The target is a Protein SlyX homolog from Halieaceae: MAEEKQEVALAALEMELAFQGDALQALDRAYGEQQQALLELRKQVSLLAARLRSLDERVPADEGEEAPPPHY

The starting minibinder is: MSRRRRRRIRRRVKRRMRRIVEMANERFDNFRRQHEDIIEEFEELVRESPDVEEVAEDIEEIVELINEARENDEKILDILEELAERVENS

In silico complex, binder last:
């Protein structure tokens, strides 16, 4: 009887540790998913910013050619 | 193994798990701050843009990503709350 109660108590502790291990793994996966979601969100906000900047540059100042150095 | 020794082990495991949950909560807060910063940047871009109609599709996609990140936050919170409750009740 004492040995059976000790075995039940140990089994209960082992089951609790396994549960906590499984929950920590689920948490790690969820953090990984959140990190990927945030990276994609940052990417799309950056692309939006770039596109808005391009639209704001509507002035046709396409004088992008550089003059050759003057000769001496 | 005696009852006294088993209780000591359980207390040590419980203290370690409590510290792990606290660290995980801090990591979650960092993710939430990052999410809030991105949303603020997005809202400022939309507020300052005269060409919102030309980027409506981009805006819709970003809103969907914000909702996805919020759903991921809720999943993480559920796990953290279950862990914290389980640790305190064990």
């Amino acid at each position: 009887m004492a040995e059976e109660k000790q075995e039940v108590a140990l089994a209960a502790l082992e089951m609790e540790l396994a549960f906590q291990g499984d929950a920590l793994q689920a948490l790690d996966r969820a953090y990984g998913e959140q990190q990927q979601a945030l990276l994609e969100l940052r990417k799309q906000v950056s692309l939006l910013a770039a596109r808005l900047r391009s639209l704001d540059e509507r002035v046709p100042a396409d004088e992008g050619e550089e003059a050759p150095p003057p000769h001496y | 193994m005696s009852r006294r020794r088993r209780r000591r082990i359980r207390r040590r495991v419980k203290r370690r798990m409590r510290r792990i949950v606290e660290m995980a909560n801090e990591r979650f807060d960092n993710f939430r701050r990052q999410h809030e910063d991105i949303i603020e940047e997005f809202e400022e871009l939309v507020r300052e843009s005269p060409d919102v109609e030309e980027v409506a599709e981009d805006i819709e996609e970003i809103v969907e990503l914000i909702n996805e990140a919020r759903e991921n936050d809720e999943k993480i919170l559920d796990i953290l709350e279950e862990l914290a409750e389980r640790v305190e009740n064990s």

Every structure and binding change here is a computational prediction, not an observation.

We begin by changing binder Leu80 to Ile and Arg86 to Thr. Leu80 rests on target Leu27, while Arg86 pairs with target Glu16 and touches Phe19. The predicted change in binding: none. Ile80 keeps its contact and Thr86 meets target Gln20 instead, so the salt bridge seems dispensable. The starting design remains our reference, the best so far.

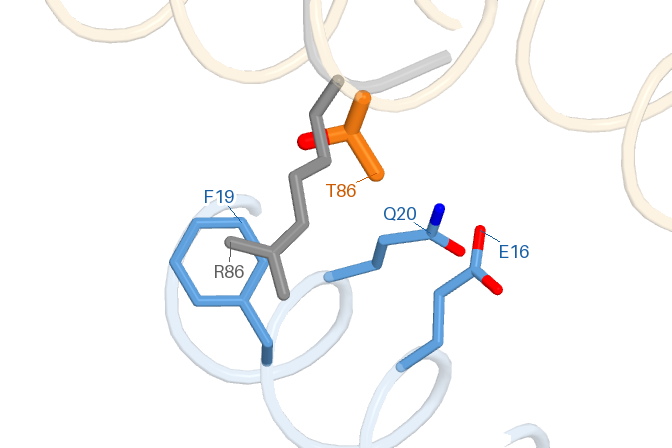
Arg86 to Thr near target Glu16, Phe19 and Gln20, with the old side chain gray, the new orange and target residues blue. The close-ups each come from a single predicted structure, whose polar contacts are dashed; the text goes by what most predictions agree on, which may be fewer bonds.

Next we take Lys75 to Glu and Arg86 to Ala, replacing the salt-bridge partners of target Glu33 and Glu16. Checked in silico, it looks like a wash. Glu75 faces a like charge and Ala86 keeps only target Phe19, suggesting that neither bridge contributes much.

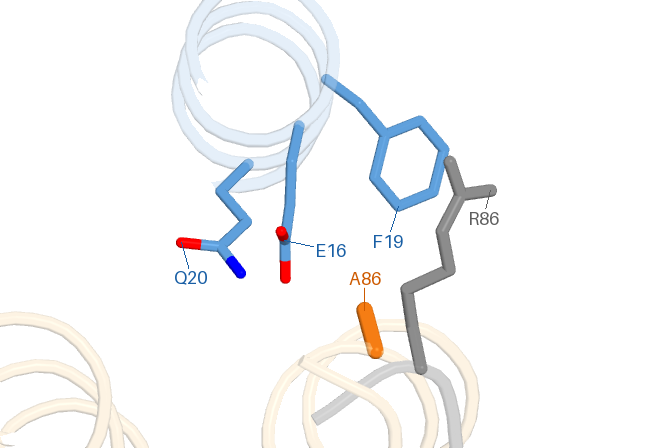
Arg86 to Ala near target Glu16 and Phe19.

Now Arg3, which has no stable partner, goes to Leu, and Asp58, paired with target Arg51, goes to His. In this model, the binder appears better at binding, and this becomes the reference. Leu3 finds no lasting contact, but His58 hydrogen-bonds to target Gln44 and Arg51 and lies against Leu47 and Leu48. Covering those leucines probably explains the gain, though neither substitution is tested alone.

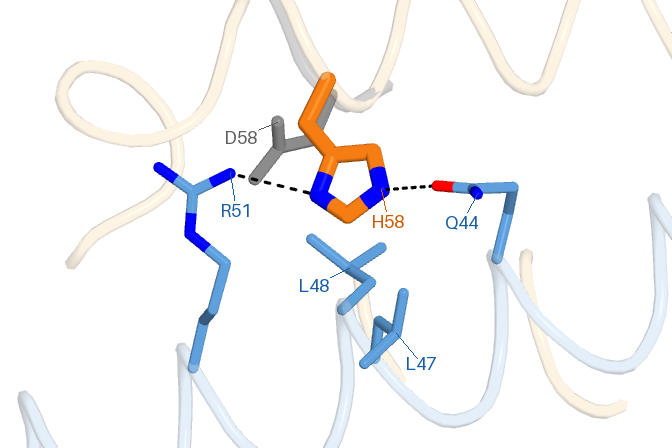
Asp58 to His near target Gln44, Leu47, Leu48 and Arg51.

The next step takes Arg6 to Ile, Arg86 to Gly and Ser90 to Leu. Arg6 grazes target Gln6 and Ala9, Arg86 holds Glu16 and Phe19, and Ser90 has no settled partner. Set against the reference, predicted binding is superior, so all three are carried forward. Ile6 nestles against target Gln6, Ala9 and Leu10, Gly86 only brushes Gln20, and Leu90 reaches Glu16. Binder Leu3 now makes contact too, and binder Arg10 takes over the bridge to Glu16. Added nonpolar packing from both chain ends is a plausible cause.

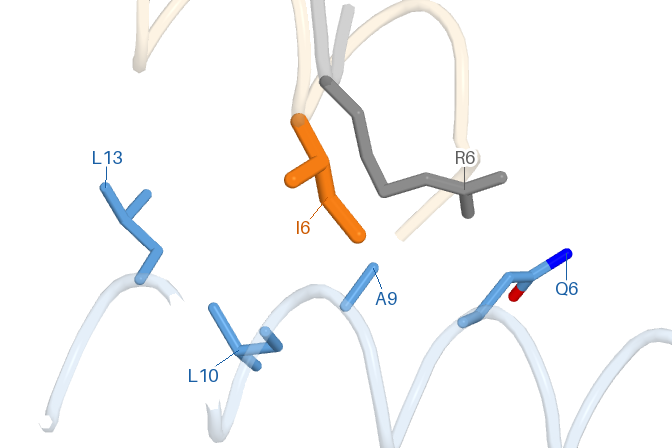
Arg6 to Ile near target Gln6, Ala9 and Leu10.

Then Leu45, on target Ala49, goes to Met, and Ile76, on target Ala30, Tyr31 and Gln34, goes to Ala. Modelled engagement persists unchanged. Met45 adds target Leu48 and Leu52 while Ala76 nearly loses touch, so a gain may offset a loss.

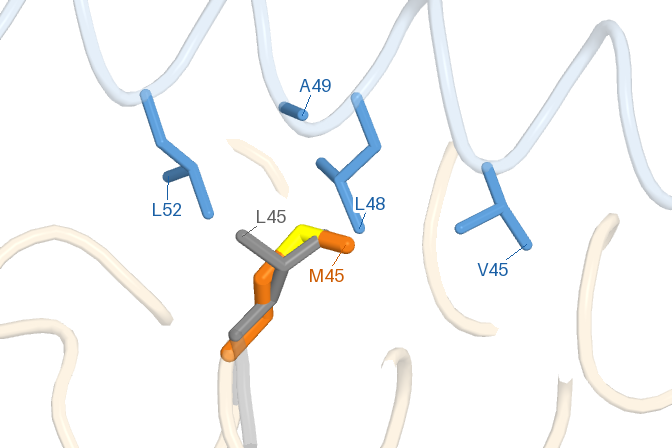
Leu45 to Met near target Leu48, Ala49 and Leu52.

Consider Met17 to Leu with Arg27 to Ile. The methionine touches target Gln20 and Leu24, the arginine Tyr31. The computed effect on binding: none. Leu17 lets go of Leu24, apparently a minor contact, and Ile27 stays on the tyrosine.

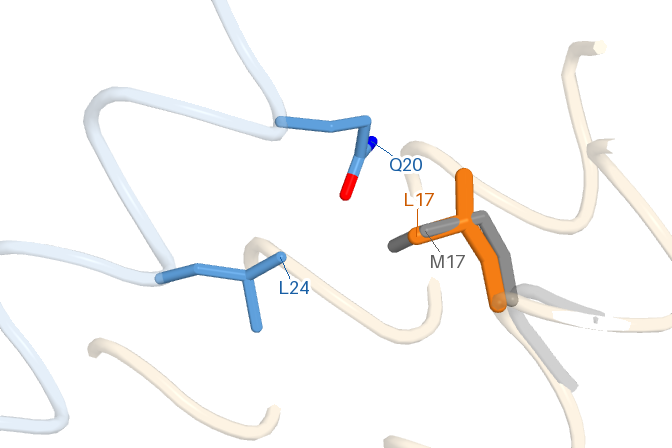
Met17 to Leu near target Gln20 and Leu24.

Now come Met1 to Pro, Ile9 to Met and Arg12 to Lys. The first two skim target Gln6 and Leu13 respectively, and the third has no regular partner. In silico, it looks like a draw. Met9 settles onto Leu13, but Pro1 and Lys12 stay peripheral, which may be why little changes.

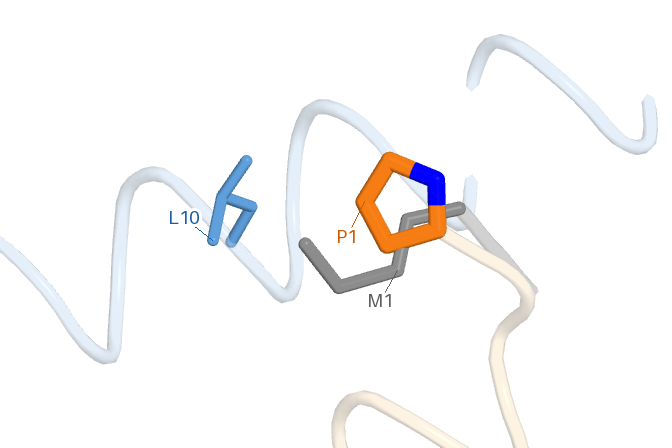
Met1 to Pro near target Leu10.

We try Ile9 to Val, Phe31 to Gln and Ser49 to Asp. Ile9 skims target Leu13, Phe31 spans Tyr31, Gln34, Gln35 and Leu38, and Ser49 touches Leu52. In this model, the binder comes out worse at binding. Val9 still only skims, Gln31 trades packing on target Tyr31 for a hydrogen bond to its backbone and loses Gln35, and Asp49 disengages. Lost nonpolar contact at 31, 49 or both is the likely cost.

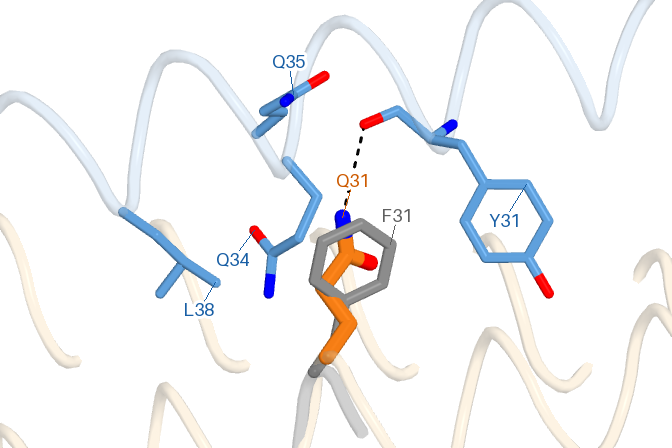
Phe31 to Gln near target Tyr31, Gln34, Gln35 and Leu38.

Next are Ile62 to Gln and Lys75 to Asn. Ile62 sits against target Gln44, Val45 and Leu48, and Lys75 pairs with Glu33. Against the reference, predicted binding is far inferior. Gln62 hydrogen-bonds to the backbone of target Gln44 but loses Leu48, and Asn75 drops the salt bridge. Since losing that bridge was tolerated earlier, suspicion falls on the polar amide at 62, amid hydrophobic neighbors.

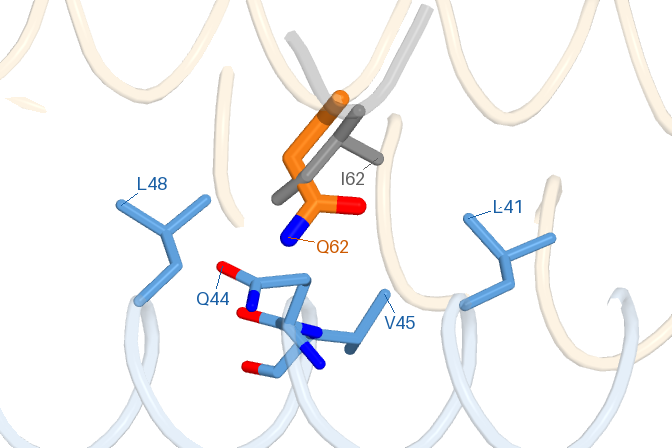
Ile62 to Gln near target Gln44, Val45 and Leu48.

This step combines Ala24 to Lys, Ser49 to Ala and His58 to Gln. Ala24's backbone bonds to target Tyr31, Ser49 touches Leu52, and His58 spans Gln44, Leu47, Leu48 and Arg51. Predicted engagement holds steady. Lys24 adds a bridge to target Asp28, Ala49 keeps Leu52, and Gln58 retains Leu48 and Arg51, perhaps the histidine's key partners.

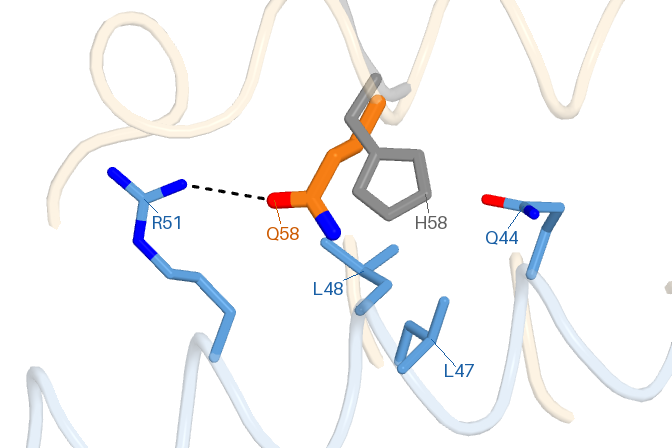
His58 to Gln near target Leu48 and Arg51.

Asp51, touching target Leu55 near the like-charged Asp56, now goes to Ala, and Ile59, on target Leu48, goes to Val. The expected change in binding: none. Both packing contacts survive, and the repulsion removed was presumably weak.

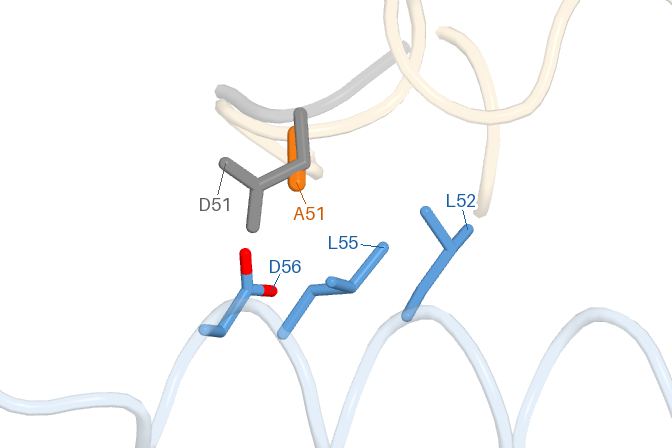
Asp51 to Ala near target Leu55 and Asp56.

We move to Ile6 to Val, Leu45 to Ala and Glu54 to Lys. Ile6 covers target Gln6, Ala9 and Leu10, Leu45 meets Ala49, and Glu54 touches Leu55 and pairs with Arg58. Checked computationally, it looks even. Val6 keeps only Ala9, Ala45 keeps its partner, and Lys54 faces a like charge. The contacts don't explain why this costs nothing.

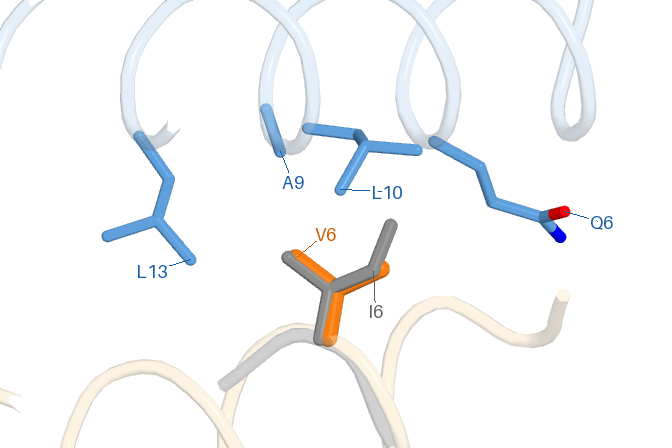
Ile6 to Val near target Gln6, Ala9 and Leu10.

Take Arg27 to Val and Phe31 to Leu, where both old residues lean on target Tyr31. The model leaves the binder no better or worse at binding. Both replacements stay on the tyrosine, and Leu31 also holds target Gln34 and Leu38, suggesting that a hydrophobic side chain suffices without a ring.

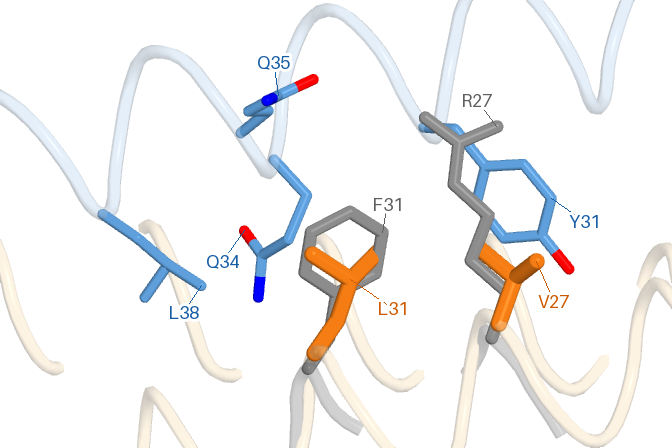
Phe31 to Leu and Arg27 to Val near target Tyr31, Gln34 and Leu38.

Now Arg27, on target Tyr31, goes to Gln, and His35, on target Leu38, goes to Tyr. Computed binding is indistinguishable from the reference. Each newcomer keeps the same partner, so these positions seem accommodating.

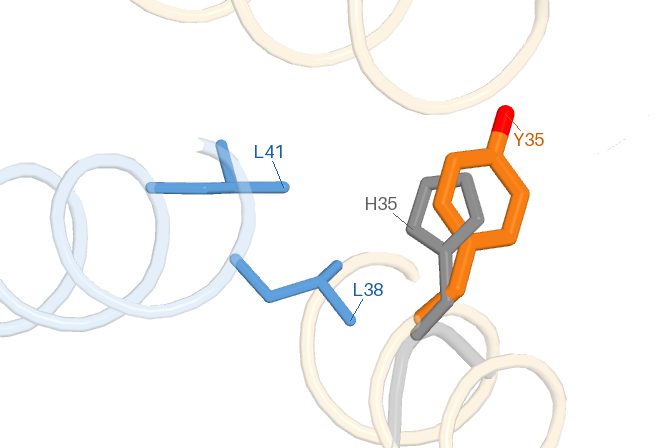
His35 to Tyr near target Leu38 and Leu41.

Another step brings Ser49 to Pro, His58 to Asn and Ile79 to Met. Ser49 touches target Leu52, His58 the patch around Leu48 and Arg51, and Ile79 both Ala26 and Leu27. Modelled engagement wanes. Met79 adds target Ala30, but Pro49 and Asn58 hardly reach their partners. Asparagine, like the original aspartate, may be too short at 58, although the other substitutions could share the blame.

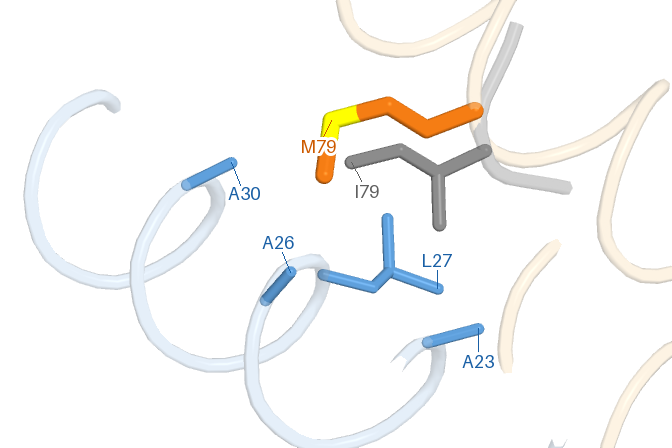
Ile79 to Met near target Ala26, Leu27 and Ala30.

Then Asp51, on target Leu55, goes to Glu, and Leu90, on target Glu16, goes to Asp. The predicted change in binding: a decrease. Glu51 keeps its packing, whereas Asp90 comes away, plausibly repelled by the target's glutamate.

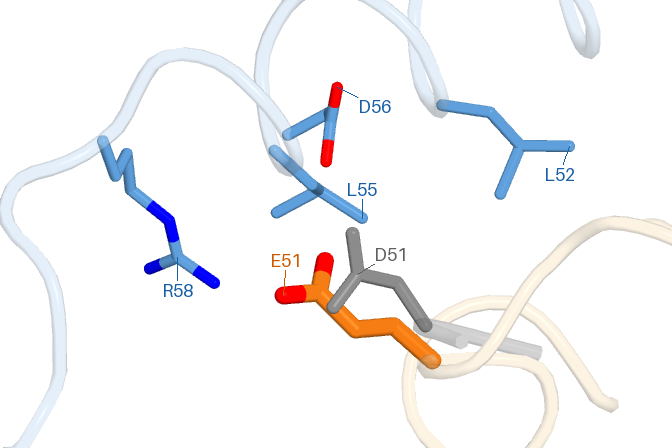
Asp51 to Glu near target Leu55 and Asp56.

We turn to Ile38 to Glu and Gly86 to Ile. Ile38 fits against target Leu41, Arg42 and Val45, while Gly86 brushes Gln20. In silico, this looks like a downgrade. Glu38 forms a salt bridge with Arg42 but gives up both hydrophobic partners, and Ile86 gains target Phe19 and Gln20. Position 86 has tolerated varied residues, so lost packing at 38 is the likelier cause.

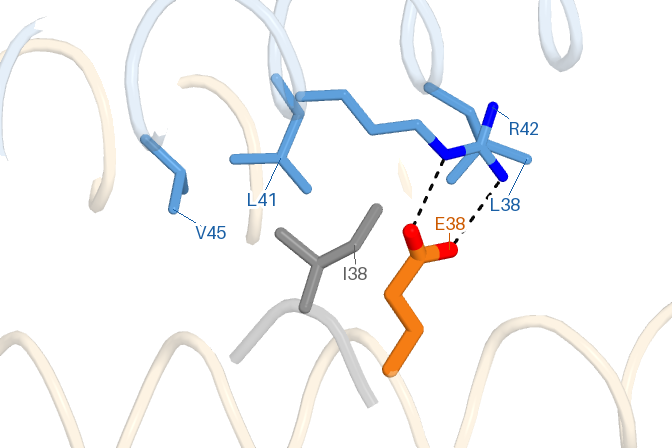
Ile38 to Glu near target Leu41, Arg42 and Val45.

Now His58, spanning target Gln44, Leu47, Leu48 and Arg51, goes to Gln, and Glu68, without a stable partner, goes to Thr. In this model, binding appears neither better nor worse. Thr68 stays unengaged, and Gln58 again touches Leu48 and hydrogen-bonds to Arg51, supporting the idea that those two contacts suffice.

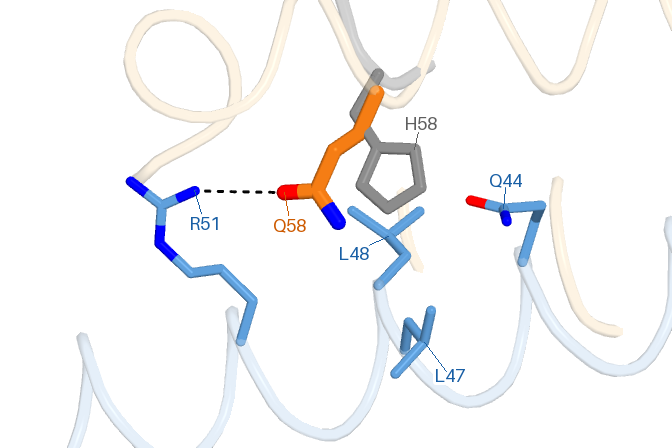
His58 to Gln near target Gln44, Leu47, Leu48 and Arg51.

The best design overall comes from the fourth step and carries Arg3 to Leu, Arg6 to Ile, Asp58 to His, Arg86 to Gly and Ser90 to Leu: MSLRRIRRIRRRVKRRMRRIVEMANERFDNFRRQHEDIIEEFEELVRESPDVEEVAEHIEEIVELINEARENDEKILDILEELAEGVENL

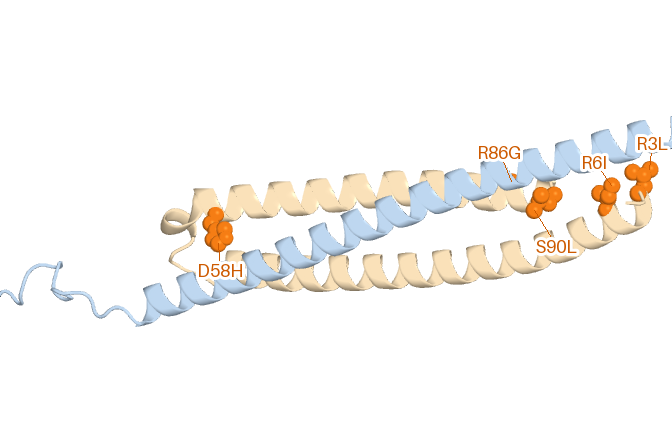
The final complex, with the target pale blue, the binder pale orange and side chains that differ from the start as orange spheres.

So what does this target want? Substitutions always came in groups, so each position's role is inferred, but the predictions favor hydrophobic cover along the target's helix. That means isoleucine at binder positions 38 and 62, against target Leu41, Val45 and Leu48, and phenylalanine or leucine at 31, against target Tyr31 and Leu38. At 58 they favor histidine or glutamine, long enough to touch target Leu48 while hydrogen-bonding to Arg51. Nonpolar residues at 3, 6 and 90 appear to extend the interface, while the salt bridges from 54, 75 and 86 seem expendable.

The predictions disfavor polar or charged replacements at 31, 38 and 62, even when these gain a hydrogen bond or salt bridge. More tentatively, they also argue against a short side chain at 58, an acid at 90, and pulling position 49 away from target Leu52.